# Antibody mutations against a YchJ-like protein

The surface this antibody covers has two parts: a patch of β-strands, met by the light chain, and a neighboring loop, met mainly by the heavy chain. Both belong to the target, a YchJ-like middle NTF2-like domain-containing protein from Bacteroidota.

Target sequence: MNCNCGSNNPYGTCCMPFIEGHHQAPTAESLMRSRYTAFTLANIDYLMKTHHVSTRPIKDKLEILNWAKSVQWMGLTILNTQKGKAHDKDGIVEFKALYIENGTLQAIHEKSLFRNEKGIWYYVSGQHY

Starting antibody Fv: VH: QVQLQESGPGLVKPSETLSLTCTVSGFSISDYLWHWVRQAPGKGLEWLGVILYQGETHYNTPFTSRLTISVDTSKNQFSLKLSSVTAADTAVYYCARTESDYFDHWGQGTLVTVSS VL: EIVLTQSPDFQSVTPKEKVTITCRASQSVIFNLHWYQQKPDQSPKLLIKHANTLQSGIPSRFSGSGSGTDFTLTINSLEAEDAATYYCQQGYDEERTFGQGTKLEIK

The two are predicted to dock like this:
């Protein structure tokens, strides 16, 4: 079964090791792909854990979970990356995520900031288009 | 309606400790990150620090030796202590809350004057 | 420390004019730049978040633009109530910093 993140790799060798806690995502892009996959699986704990503590939306945890369950995820496209390699301190991933909500095709187009702290990548914030 | 309200003495003597409390209503203090920001008379805004989940604090570098921020979840309050104050610490002190990385709510501010 | 430098420090403006305030960062803050309005004897009020997103309840005459190191706040058709001091703030670094402020007065 190919991973939901659109990498064309099997889930078990793509995002699963990160989501299951066996390995850390080594780059900003791999973290972004794993967070998208976690949305498609409604894995709210992974989404909170990988969100930088200074910006983490704890108040919205249940709302995010319910929304992720309520939509049909249609795919992720990575549009651009800046930095975010294994040894970088930060990285930017621009992406588009498609989903169906109430029968209507919707898109999230976001430029996202990621930060590497002590070898662990975190999502920090996003600018929406 | 959400309100943040600073309280504490408005006059503090040099070398003593400035102590303020922010009381939060309308939200649980456990759901957000809380900050102190100050503004010296006629000057701009200066971020002092934040208290994070599990009580971890991050302070603006010049204040790391003098600043303590703490939280009392049972009272829905968080506090500021700034030790060894001088006249340079005279300012309006604001408590504030962030959403993501921006301040979406601010207290009214309270003037603290450091004077002998 | 990321230093934010605003321009101008002060501007006297006529109602209905378009006003532009700039904020330059000493290093890239990417899109993590926010704008606040502070009226005399009041606390700051968030106007624009993440460079260009208008905060709920803020009039549409306010807008923001920019990325990286150069950012602009625009007030399209100034109103008398817009007389205030405006601050930019970066949220890229955990040590938040603010610009020195831009005071607008109405002629």

Residues are numbered sequentially along each chain, not by an antibody numbering scheme. All structures and binding effects here are computed, and none is measured. Each mutant is made from and compared with the working design, the best one so far.

## 1. Light-chain F31→L

What happens when leucine replaces this phenylalanine in CDR-L1?

Result: Predicted affinity is far lower. The phenylalanine ring lies across the target's strands, against K111, L113, S125, G126 and Q127. The mutant cannot be placed reliably on the target, so its contacts are unknown. A broad, flat ring probably covers this patch in a way that a smaller, branched side chain cannot. Phenylalanine stays.

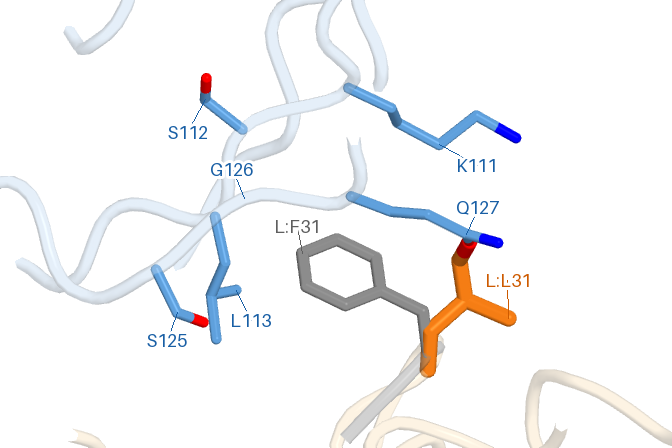
Light-chain F31→L, with the old side chain in gray, the new one in orange, and target K111, S112, L113, S125, G126 and Q127 in blue. Throughout, dashed lines are the polar contacts of just the one model drawn; some don't hold up in repeat predictions, and the text doesn't count them.

## 2. Heavy-chain Y53→M

How does methionine compare with tyrosine at this CDR-H2 position?

Result: The two are about level by the score. Tyrosine rests against target V53 and I58 and hydrogen-bonds to the backbone of target R56, while methionine keeps only the I58 contact. Elsewhere, light-chain F31 gains packing with target S112, and light-chain Y92 with target D90. These gains, or methionine's long nonpolar side chain, may offset the losses. The working design keeps tyrosine.

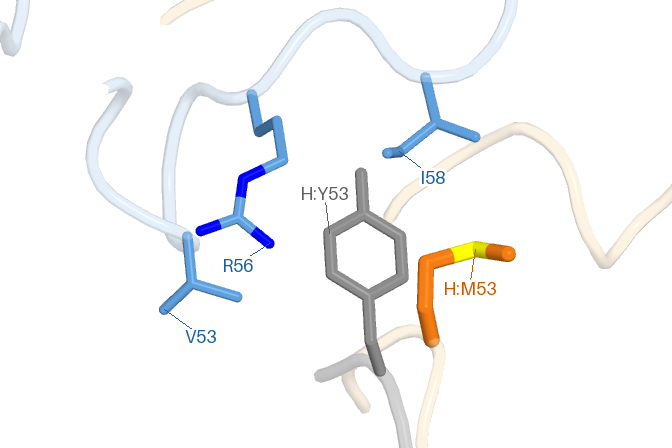
Heavy-chain Y53→M beside target V53, R56 and I58.

## 3. Heavy-chain L52→I

What follows from exchanging this CDR-H2 leucine for its isomer?

Result: Predicted affinity is essentially unchanged. Either side chain only grazes target V53, which may be why the branching matters little. Light-chain F31 and E94 gain contacts with target S112 and S54, respectively, while heavy-chain Y53 loses its hydrogen bond to the target R56 backbone. The mutation is not kept.

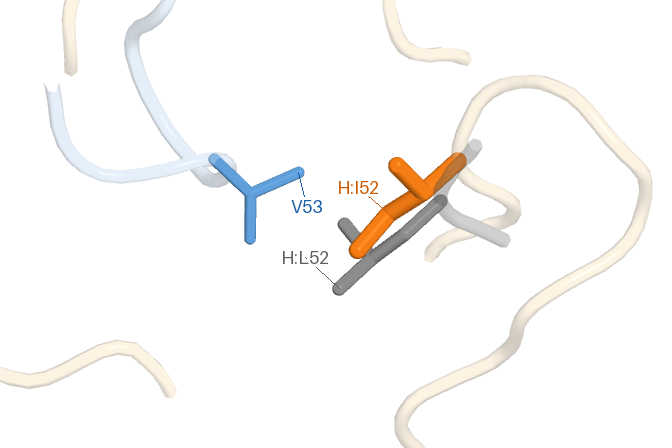
Heavy-chain L52→I near target V53.

## 4. Light-chain N32→E

How does a longer, negatively charged side chain fare here in CDR-L1?

Result: The mutation is predicted to stabilize the complex. Asparagine hydrogen-bonds to target S125, and glutamate keeps that bond while also reaching target L113. Light-chain Y92 shifts its packing from target L113 to D90. Glutamate's extra methylene plausibly lets it lean on the leucine while its carboxylate accepts a bond from the serine. Light-chain E32 enters the working design.

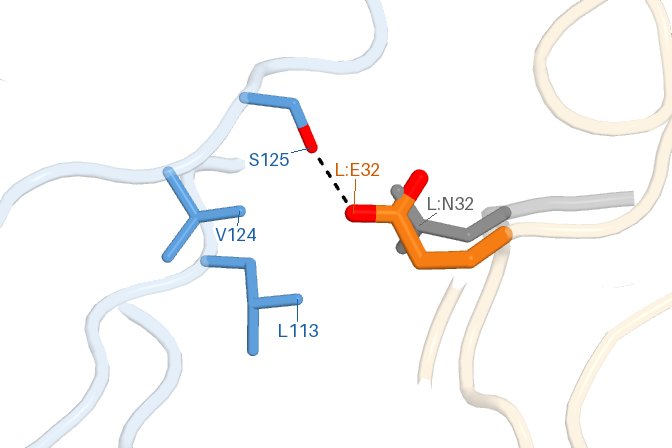
Light-chain N32→E with target L113, V124 and S125.

## 5. Heavy-chain L33→N

What is the effect of trading this CDR-H1 leucine for a polar residue of similar size?

Result: Predicted affinity is higher. Leucine simply sits against target S54, whereas asparagine hydrogen-bonds to its backbone. Heavy-chain Y53 now bonds to the side chain of target R56 instead of its backbone, and light-chain F31 picks up target S112. An amide likely suits this loop because it gives an exposed backbone group a partner, which leucine cannot do. Heavy-chain N33 is carried forward.

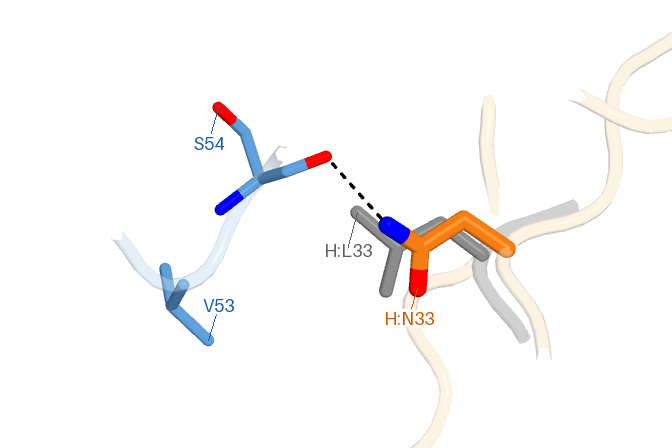
Heavy-chain L33→N beside target V53 and S54.

## 6. Heavy-chain Y53→T

What does threonine do in place of the CDR-H2 tyrosine?

Result: The change is computed to be unfavorable. Threonine still touches target I58 but gives up the packing with target V53 and the hydrogen bond to R56. Methionine also kept only I58, at no evident cost, so lost contacts alone do not explain the difference. Threonine may be too short to fill the space, or tyrosine may matter more now that it bonds to the R56 side chain. Tyrosine remains.

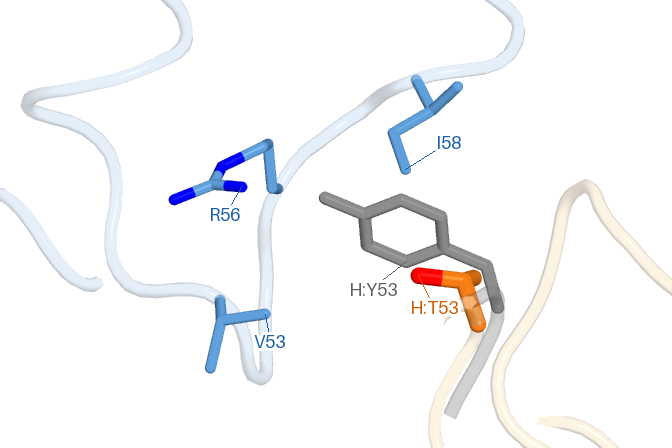
Heavy-chain Y53→T with target V53, R56 and I58.

## 7. Light-chain F31→L

How does this leucine mutation fare now that light-chain E32 and heavy-chain N33 are present?

Result: It is again far inferior by the score. Phenylalanine spans target K111 to L113 and S125 to Q127, and with leucine no dependable bound arrangement emerges. The adopted mutations apparently cannot make up for losing the ring, and the working design stands.

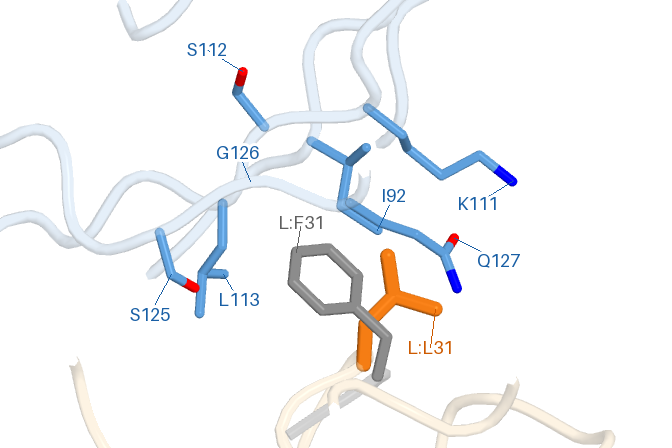
Light-chain F31→L among target I92, K111 to L113, and S125 to Q127.

## 8. Heavy-chain Y53→S and light-chain F31→Y

What happens when the CDR-H2 tyrosine shrinks to serine and the CDR-L1 ring gains a hydroxyl?

Result: Together they are predicted to destabilize the complex greatly. Serine loses target V53 and R56 and hardly reaches I58. The new tyrosine hydrogen-bonds to the backbone of target K111, L113 and S125, but its packing narrows to K111, G126 and Q127.

Burying a hydroxyl means stripping away its water, so the new bonds may not repay the packing lost at both sites. Neither mutation is tried alone, so the drop cannot be assigned to one. Both are discarded.

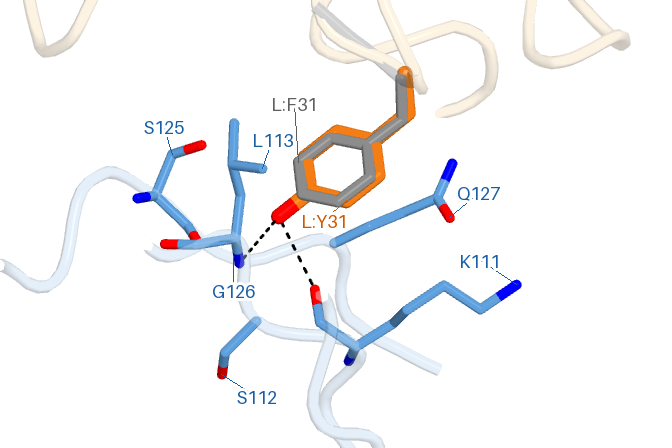
Light-chain F31→Y with target K111 to L113 and S125 to Q127.

## 9. Heavy-chain D101→T and light-chain I30→V

What comes of removing a charge in CDR-H3 while shortening a CDR-L1 side chain?

Result: The pair is computed to be favorable. Threonine, like the aspartate before it, only brushes target T55. Isoleucine contacts target D90 and I92, whereas valine keeps just I92, and light-chain Y92 regains its packing with target L113.

A neutral residue may be easier to accommodate at the interface edge, or valine may leave its neighbors more room. The contacts do not settle which mutation helps. Both join the working design.

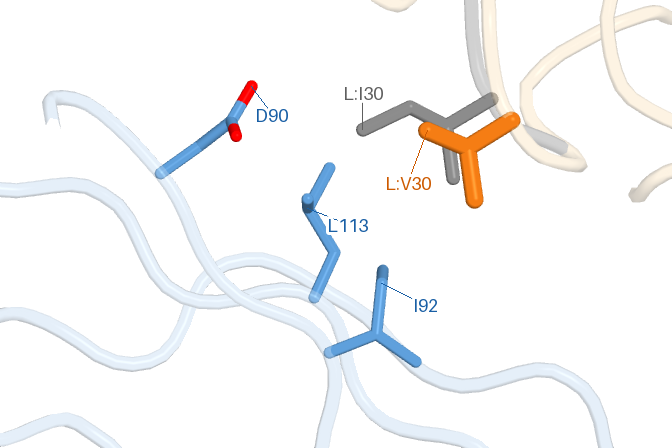
Light-chain I30→V near target D90, I92 and L113.

## 10. Heavy-chain S100→Q

How does glutamine compare with the small serine in CDR-H3?

Result: Predicted affinity is lower. Both residues make only glancing contact with target S54, T55 and S125, so the contacts offer no clear explanation. Possibly the longer side chain loses freedom of movement without finding a partner. Serine is retained.

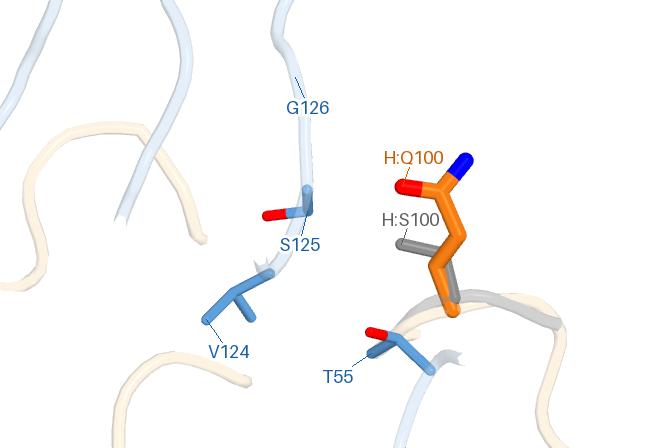
Heavy-chain S100→Q with target T55, V124, S125 and G126.

## 11. Heavy-chain Q54→D

What does a shorter, acidic residue do at this CDR-H2 position?

Result: The mutation is computed to be roughly neutral. Glutamine lies against target V53, and aspartate scarcely reaches it, which suggests that this particular contact contributes little. The working design keeps glutamine.

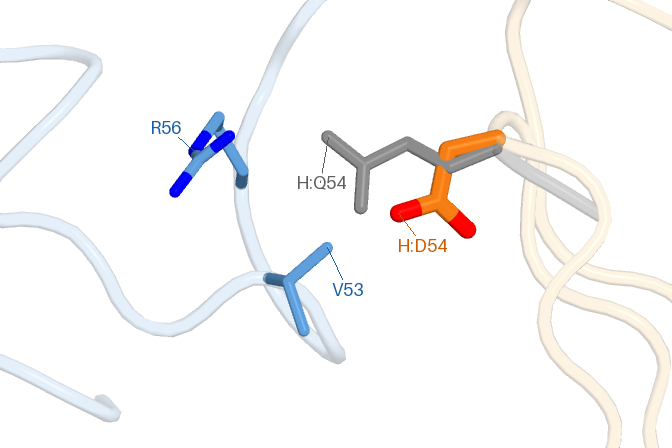
Heavy-chain Q54→D beside target V53 and R56.

## 12. Light-chain N52→Y

What happens when an aromatic ring replaces this amide in CDR-L2?

Result: Predicted affinity stays about the same. Asparagine touches target Q127. Tyrosine keeps that contact, extends to target H128 and hydrogen-bonds to its backbone. These additions lie near the end of the target chain, where mobility and competing water may limit their value. The mutation is not adopted.

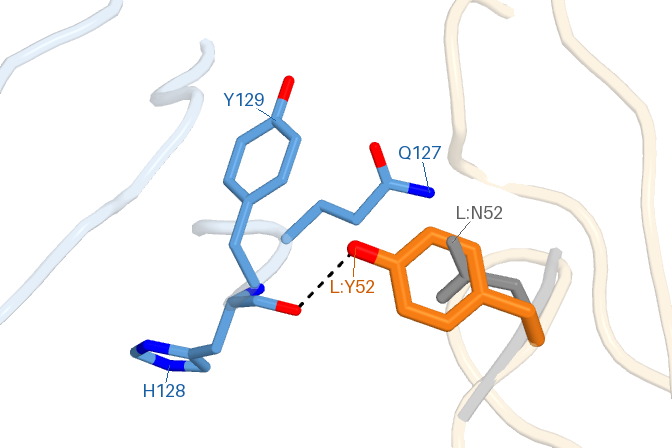
Light-chain N52→Y with target Q127, H128 and Y129.

## 13. Heavy-chain N33→L

What is the effect of restoring the starting leucine in CDR-H1?

Result: This mutant is inferior by the score. The hydrogen bond to the target S54 backbone gives way to simple packing, and heavy-chain Y53 loses both its contact with target V53 and its bond to R56. Together with mutant 5, this suggests that asparagine both engages the loop and helps position the nearby tyrosine. Asparagine stays.

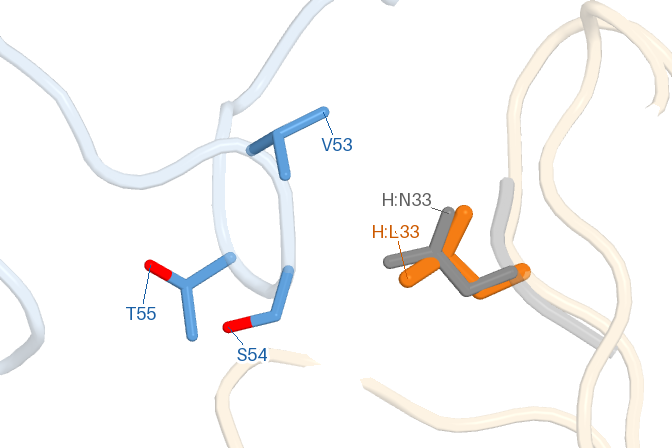
Heavy-chain N33→L beside target V53, S54 and T55.

## 14. Heavy-chain Y32→R and light-chain F31→A

How does the design fare with arginine in CDR-H1 and alanine in CDR-L1?

Result: Predicted affinity is much lower. Arginine trades the tyrosine's packing against target K59 for a salt bridge with target D60. Alanine retains only target Q127 from the ring's broad footprint, and light-chain H50 loses its hydrogen bond to the target G126 backbone. The light-chain F31→L mutants make ring loss the likelier cause, but arginine's own effect is not isolated. Neither mutation is kept.

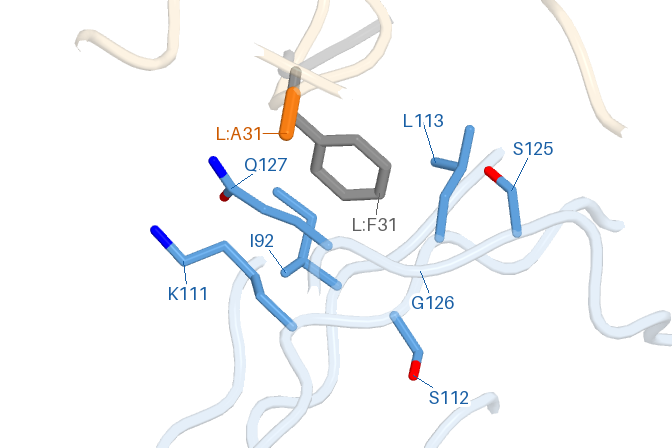
Light-chain F31→A among target I92, K111 to L113, and S125 to Q127.

## The final design

The best design overall is mutant 9, which carries light-chain I30→V and N32→E with heavy-chain L33→N and D101→T. Its predicted affinity is far higher than that of the start, and its interface is modelled with confidence.

Final sequences: VH: QVQLQESGPGLVKPSETLSLTCTVSGFSISDYNWHWVRQAPGKGLEWLGVILYQGETHYNTPFTSRLTISVDTSKNQFSLKLSSVTAADTAVYYCARTESTYFDHWGQGTLVTVSS VL: EIVLTQSPDFQSVTPKEKVTITCRASQSVVFELHWYQQKPDQSPKLLIKHANTLQSGIPSRFSGSGSGTDFTLTINSLEAEDAATYYCQQGYDEERTFGQGTKLEIK

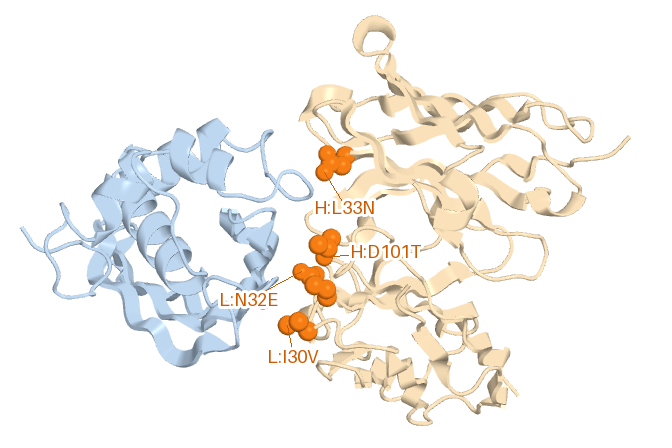
The whole final complex, with the target in pale blue, the antibody in pale orange, and the side chains that differ from the start as orange spheres.

## What this target wants from a binder

On the strands, the predictions favor phenylalanine at light-chain 31, spread over target K111 to L113 and S125 to Q127. Beside it they favor glutamate at light-chain 32, which combines packing with a hydrogen bond to target S125. Light-chain H50 and Y92 add modelled hydrogen bonds around this patch, though neither is mutated.

On the loop, they favor asparagine at heavy-chain 33, bonded to the target S54 backbone, and a large side chain at heavy-chain 53 against target I58. Tyrosine serves there, and methionine matches it in the starting design. Heavy-chain T101 and light-chain V30 are supported only as a pair. The mutations tried at heavy-chain 52 and 54 and light-chain 52 make little difference, even when they add contacts.

The predictions disfavor leucine at heavy-chain 33, threonine at heavy-chain 53 and glutamine at heavy-chain 100. Above all, they argue against replacing light-chain F31: every mutant that does so, alone or alongside another mutation, has far lower predicted affinity.